The binder covered a largely helical surface of L-2-amino-thiazoline-4-carboxylic acid hydrolase, where methionine, phenylalanine, leucine and glycine residues formed a nonpolar patch bordered by charged side chains.

Target sequence: MGQLKIDLIKEHLIKSWMTHDGMWFRYCLEECGIEKTNKINLLAVESMARIEIRRIKNLSNIDEIETFEDLKDFLDLVFNIVKGEFMNFSYDFTLKNSFYFIMHKCFAYEGMIRLKTLDCYQCGIYKRIESWFDELGVKYEVYPPLEECLMLKEGRCERRYNFNFK

Starting binder sequence: LREKVENAESLEEALDILEKYIDENKLPRKFRIGAGFAWAFYSQGDDEVIRFIIRDVVEKIEAQ

Co-folded model of the target and the binder:
Amino acid sequence: MGQLKIDLIKEHLIKSWMTHDGMWFRYCLEECGIEKTNKINLLAVESMARIEIRRIKNLSNIDEIETFEDLKDFLDLVFNIVKGEFMNFSYDFTLKNSFYFIMHKCFAYEGMIRLKTLDCYQCGIYKRIESWFDELGVKYEVYPPLEECLMLKEGRCERRYNFNFK
Amino acid sequence: LREKVENAESLEEALDILEKYIDENKLPRKFRIGAGFAWAFYSQGDDEVIRFIIRDVVEKIEAQ
Repeated sequence: MGQLKIDLIKEHLIKSWMTHDGMWFRYCLEECGIEKTNKINLLAVESMARIEIRRIKNLSNIDEIETFEDLKDFLDLVFNIVKGEFMNFSYDFTLKNSFYFIMHKCFAYEGMIRLKTLDCYQCGIYKRIESWFDELGVKYEVYPPLEECLMLKEGRCERRYNFNFK
Repeated sequence: LREKVENAESLEEALDILEKYIDENKLPRKFRIGAGFAWAFYSQGDDEVIRFIIRDVVEKIEAQ
């Protein structure tokens, strides 16, 4: 009778969090409609993102994010912690003062397009990432603007965040 | 409905049958919401959640 490997336990815990999040959104949507559900979801996502980034920063013993290299190293750690194997996105820091993010397959897009409410859905994924930057005190500009789901509007979901580190 | 869903050859087919049944019978929106979330989890390959949602929605349809 063997112990489960830590990577399998981590994957299970991340899936459990996503399952709860999805069922919570599902039943909020059933009970109070998309407008209230979006509001509740974005508040919850922002709150969770600000808390989780502080916890990870404390684990890392990093005091301040002062340079682009500090941010890059920290976000590599963050994604190492929060990304499950089932999550299909990529990111890079290949351009100086730039963070590129692309969602290859989006859980929310696949669900919402079948509900025919995608044009009303407000994205929690970018809210999470932006709440990390806000909590860390990192100023950024982002392109393209997020007026609606980018997967729906452009056929691909990608964004570039530009910073002004020296 | 249950028989057709249970005889489906795949979870994808079962979801298609369920969605078609909901739409054709003009059932309450909450059932369509459930099916949509099964598709979200299908995109992540999470068979356990998909099986749960299908069973849950079918049972709730049968109970109304």

All structures and effects on binding described here were computed, not measured.

The binder's third helix supplied most of the starting interface. Its I33 lay against target L29, E30 and L115, its F37 and F41 met target G22, and its A40 and Q44 touched target F107. The fourth helix covered target T19 and M23 and formed a salt bridge from binder D56 to target R26. Each variant was made from the best design so far, and only predicted improvements were carried forward.

## Variant 1: F37Y/K60Q

Following F37Y/K60Q, predicted binding to the target was reduced. Tyrosine preserved the phenylalanine's packing and added a hydrogen bond to the backbone of target G22. Glutamine removed a positive charge near target R26 but gave up a hydrogen bond to target Y27. Binder F41 also lost contact with target M18 and F107, so accommodating the new hydroxyl may have disturbed the neighboring fit.

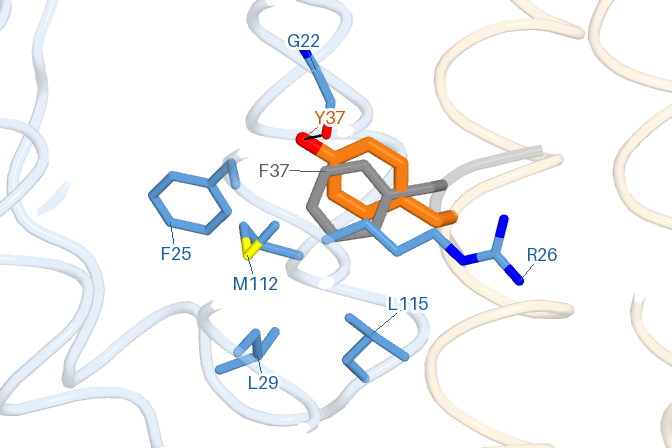
F37Y beside target G22, F25 and R26, with the old side chain gray, the new one orange and target residues blue. These views use one predicted model apiece and draw its polar contacts as dashes; a bond that most other predictions lack is treated as absent in the text.

## Variant 2: K30S/V49M

Adding K30S/V49M to the binder was expected to make binding weaker. Serine still touched target E30, though without lysine's complementary charge. Methionine, on the fourth helix, reached target M23 as well as T19, but binder F41 lost its packing against target M18, G22 and F107. The longer side chain may have competed with that ring for space.

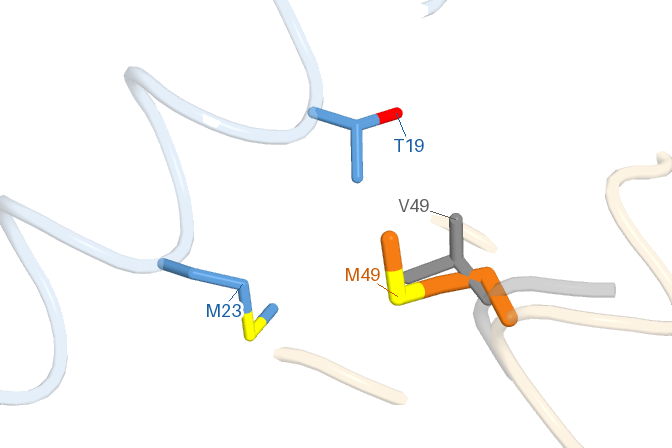
V49M beside target T19 and M23.

## Variant 3: A40M/I50M

The computed verdict on A40M/I50M was greatly improved binding. Binder M40 lay against target F107 as alanine had, plausibly filling the space more fully, while position 50 had no lasting target contact before or after. Binder W39 gained packing and a hydrogen bond with target E110, and binder D16 a salt bridge to target R114, although binder F41 left target F107. The effects of the two changes could not be separated, and both were carried forward.

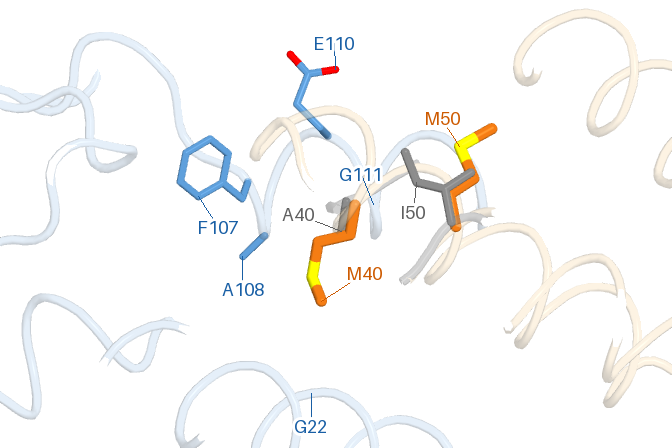
A40M/I50M, shown with target F107, A108 and E110.

## Variant 4: K30E/F37H

Following K30E/F37H, predicted binding was sharply reduced. Histidine hydrogen-bonded to the backbone of target G22 and touched M23, but surrendered the phenylalanine's contacts with target F25, M112 and L115. A smaller, polar ring probably suited that oily cluster poorly. The new glutamate also placed an acid against target E30.

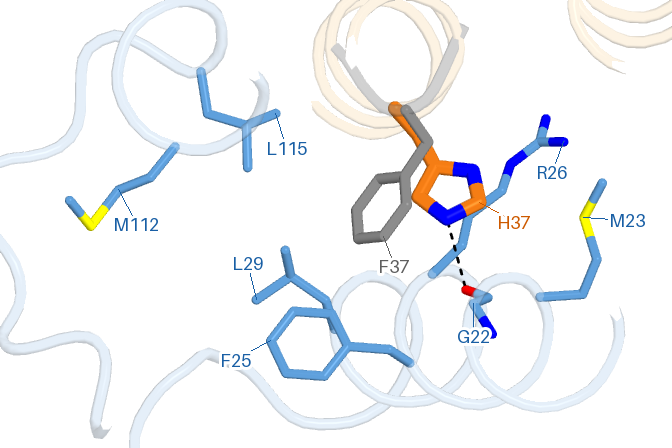
F37H among target G22, F25, M112 and L115.

## Variant 5: Q44M/F52W

Adding Q44M/F52W was predicted to make binding tighter. Both positions kept their partners: methionine replaced a polar amide against target F86 and F107, and tryptophan offered target M23 a broader ring. Either could have buried more nonpolar surface. New contacts also joined binder E19, M40 and S43 to target R114, A108 and F107, respectively. This variant became the best design so far.

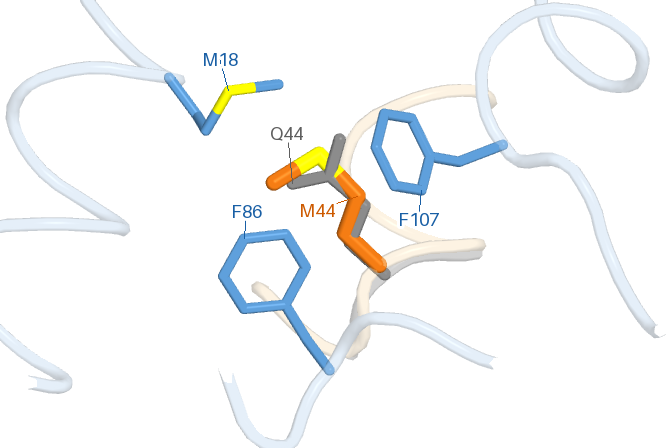
Q44M beside target M18, F86 and F107.

## Variant 6: K30H/A35E

The modelled verdict on K30H/A35E was greatly reduced binding. Histidine lost the lysine's contact with target E30. Binder position 35, formerly without a regular partner, now held a negative charge near target D119. Both changes plausibly worsened the charge match along this part of the third helix.

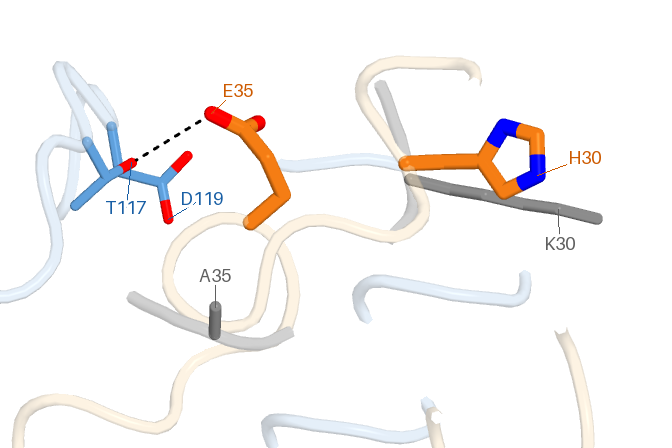
K30H/A35E with target T117 and D119, the old binder laid onto the new pose.

## Variant 7: W39F/M40G

Following W39F/M40G, computed binding was reduced. Phenylalanine still rested against target E110 and R114 but lacked the ring nitrogen with which tryptophan had hydrogen-bonded to E110. Glycine only grazed target F107 and G111, where methionine had packed against F107 and A108. It probably left a gap and may also have made the helix less stable.

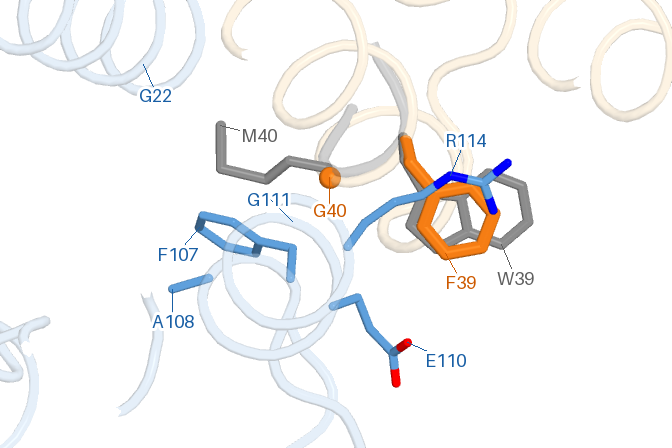
W39F/M40G beside target F107, A108, E110 and R114.

## Variant 8: F37L/F41I

Introducing F37L/F41I was expected to make binding much weaker. Leucine stayed against target G22 and R26 and picked up M23, but no longer reached F25, M112 or L115. Isoleucine retained target T19 while losing M18 and G22. Both replacements were hydrophobic, which suggested that the reach and flat shape of the rings mattered too.

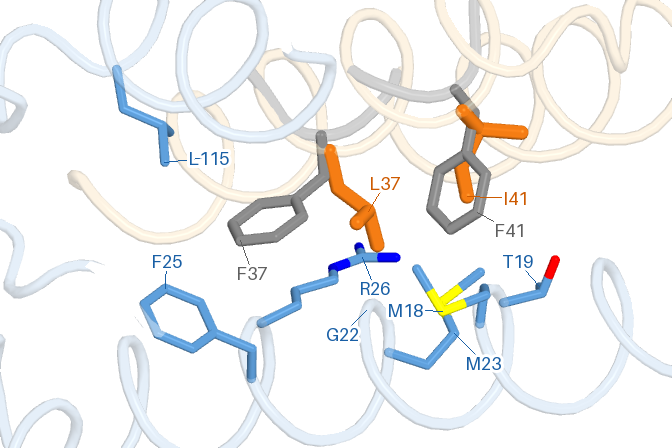
F37L/F41I with target M18, T19, G22, F25 and R26.

## Variant 9: S43T/M44V

For S43T/M44V, the predicted verdict was reduced binding. Threonine kept the serine's contact with target E110 but lost F107, whereas valine retained target F86 and F107 and added M18. Further along, binder F37 parted from target M112 and L115. Both new side chains branch close to the backbone, which helices tend to disfavor, and they may have shifted how this helix sat.

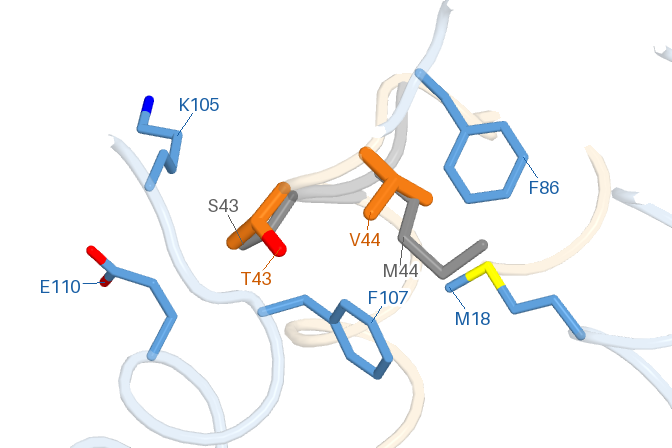
S43T/M44V beside target M18, F86, F107 and E110.

## Variant 10: I33K/M40Q

Following I33K/M40Q, modelled binding fell steeply. Lysine remained against target L29 and L115 but lost E30, forming no salt bridge with it. Glutamine kept target F107 and lost A108. Each change put a polar group among nonpolar neighbors, where the cost of shedding water probably went unrepaid.

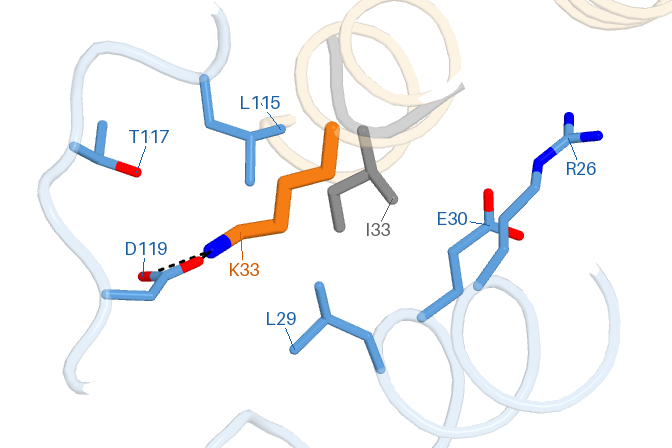
I33K beside target L29, E30 and L115.

## Variant 11: G34Y/G36Q

Adding G34Y/G36Q was predicted to make binding far weaker. Both glycines had only brushed the target. Tyrosine now met target R26, Y27 and E30, with a backbone hydrogen bond to R26, and glutamine met target R114 and L115. However, L15 and E19 on the binder's second helix lost their packing against target R114. Added bulk may have disrupted a close fit that the glycines allowed.

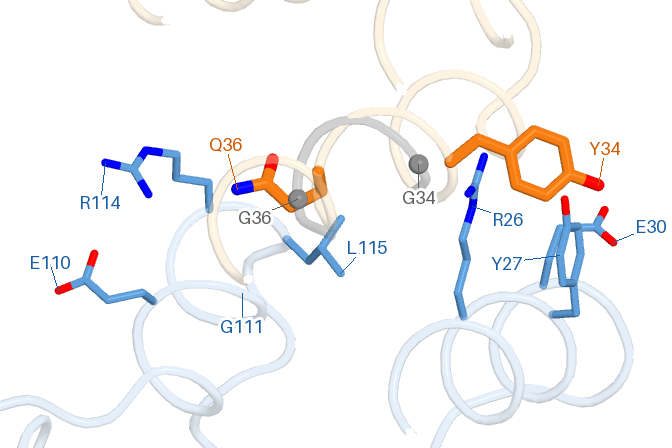
G34Y/G36Q with target R26, Y27, E30, R114 and L115.

## Variant 12: K30Y/D56K

The computed verdict on K30Y/D56K was severely reduced binding. Tyrosine took over the contact with target E30, without a positive charge. Reversing the charge at binder position 56 abolished the salt bridge to target R26, and binder K60 lost its hydrogen bond to target Y27. Losing these polar anchors of the fourth helix was a likely cause.

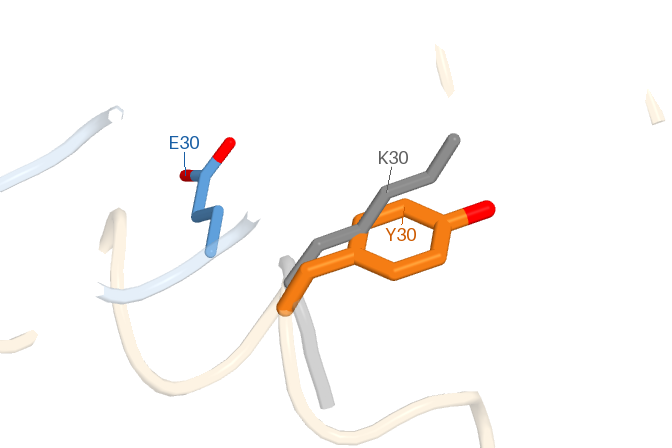
K30Y beside target E30.

## Variant 13: F37E/V57E

Following F37E/V57E, predicted binding was greatly reduced. Binder E57 formed a salt bridge with target R26, which valine had scarcely reached, but also approached the like-charged target E30. Binder E37 hydrogen-bonded to the backbone of target M23 while abandoning F25, M112 and L115. Exchanging aromatic packing for a partly buried charge probably cost more than the new bonds returned.

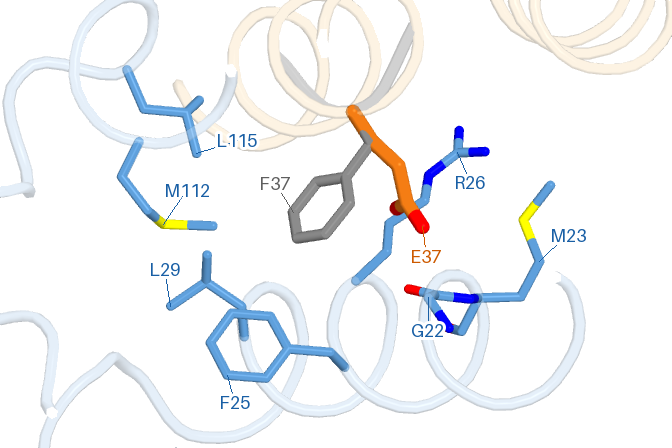
F37E among target G22, M23, F25, R26 and M112.

## Variant 14: S43E/I53E

Adding S43E/I53E was expected to weaken binding substantially. Both glutamates found salt bridges, binder E43 with target K105 and binder E53 with target R26. Yet the first sat beside the negative target E110, and the second gave up isoleucine's packing against target M23. Binder W39 also lost its hydrogen bond to target E110. The new ion pairs apparently could not offset these costs.

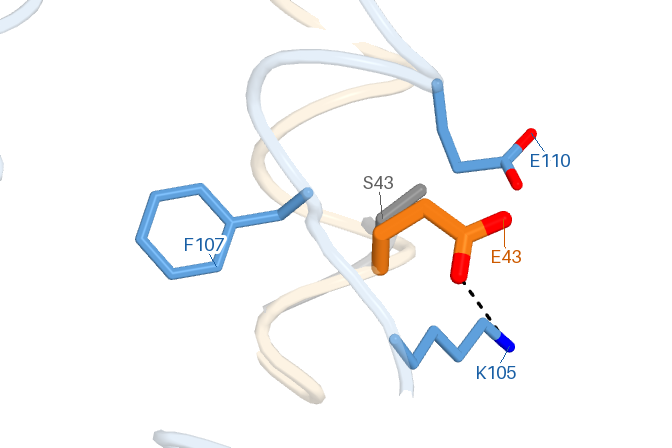
S43E beside target K105, F107 and E110.

## Variant 15: M44N/W52D

The modelled verdict on M44N/W52D was reduced binding. Asparagine still touched target F86 and F107, but presented a short polar amide to their rings. Aspartate lost the tryptophan's contact with target M23, and binder S43 left target F107. The result was consistent with a preference for nonpolar cover at these sites.

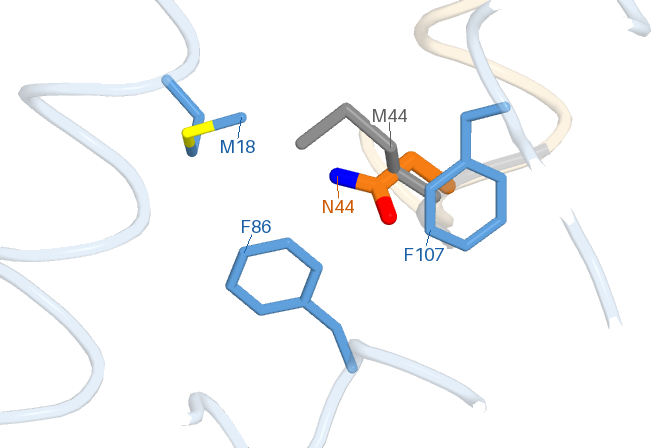
M44N beside target M18, F86 and F107.

## Variant 16: M40F/M44V

Following M40F/M44V, computed binding dropped sharply. Both residues kept their predecessors' partners and added target M18, while binder F37 lost target M112. These contacts hardly explained so large a drop. Since M44V had accompanied a milder loss in variant 9, the rigid ring at position 40 may have fitted less well than flexible methionine, though it was not tested alone.

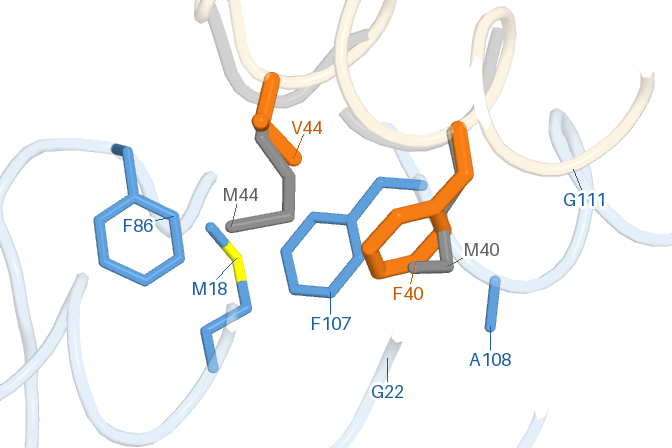
M40F/M44V with target M18, F86, F107 and A108.

## Variant 17: F37I/F41N

Introducing F37I/F41N was predicted to make binding weaker. Isoleucine retained only target R26, and asparagine lost the former ring's hold on target M18, T19 and G22. Binder W39 no longer hydrogen-bonded to target E110. Lost aromatic packing again offered a reason, but the contacts did not explain why the penalty was milder than for F37L/F41I.

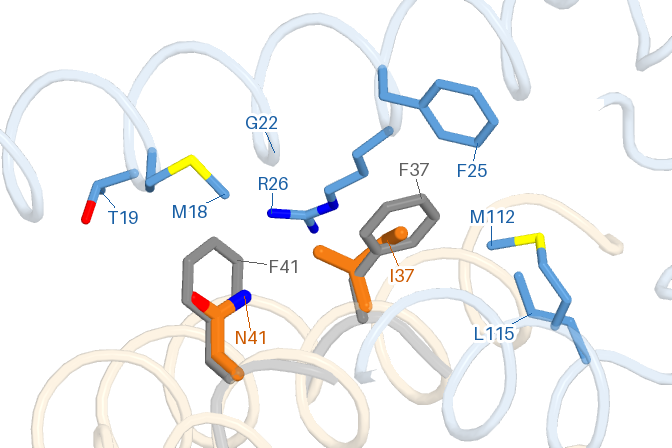
F37I/F41N with target M18, T19, G22 and R26.

## Variant 18: M40H/S43W

For M40H/S43W, the computed verdict was much poorer binding. Histidine hydrogen-bonded to the backbone of target F107 but lost the methionine's contact with A108. Tryptophan added target K105 to the serine's partners, while binder F41 lost target M18. Two rigid rings may have crowded the space around target F107.

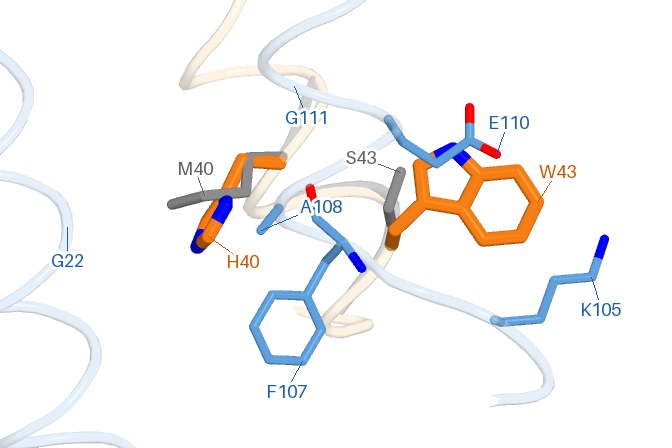
M40H/S43W beside target K105, F107, A108 and E110.

## Variant 19: G36F/S43N

Following G36F/S43N, predicted binding was strongly reduced. Phenylalanine pressed against target G111, M112, L115 and L118, where glycine had made only glancing contact, and asparagine gained a hydrogen bond to target K105. Meanwhile, binder F37 lost target M112 and L115. The new ring appeared to gain its surface at its neighbor's expense.

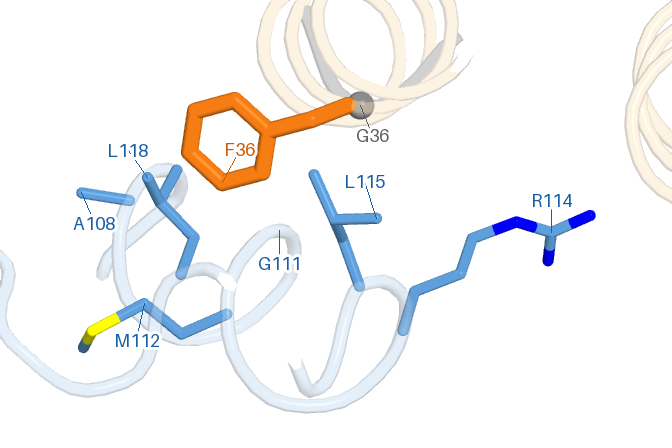
G36F among target G111, M112, L115 and L118.

## The resulting design and the target's preferences

The best design overall was variant 5, which carried A40M/Q44M/I50M/F52W. It was predicted to bind far better than the starting design, and its interface was modelled with confidence.

Final binder sequence: LREKVENAESLEEALDILEKYIDENKLPRKFRIGAGFAWMFYSMGDDEVMRWIIRDVVEKIEAQ

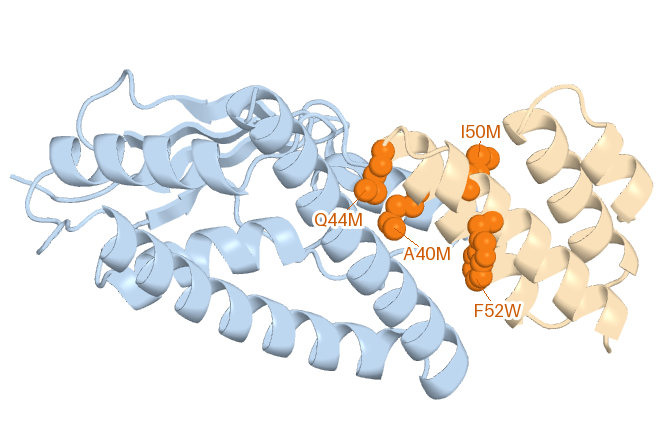
The whole final complex, with the target pale blue, the binder pale orange and side chains that differ from the start as orange spheres.

The predictions favored a closely fitted nonpolar face on the binder's third helix, although the pairing of changes left each single-position preference an inference. Phenylalanine suited position 37, against target G22, F25, R26, M112 and L115, and position 41, against target M18, T19 and G22. Flexible methionines suited positions 40 and 44 around target F107, and isoleucine suited position 33 by target L29 and L115. On the fourth helix, nonpolar W52 and I53 covered target M23, while the contribution of binder M50 remained unresolved.

At the margins, the predictions favored specific polar partners: binder D56 for target R26, binder W39 for target E110, and binder D16 and E19 for target R114. They also favored keeping binder K30 near target E30, glycines at binder positions 34 and 36, and a small serine at 43. They disfavored polar groups on the nonpolar patch, an acid near target D119, a base at binder position 56, and rings at binder positions 36 or 40. Extra hydrogen bonds and salt bridges repeatedly failed to improve predicted binding when the existing packing was lost along the way.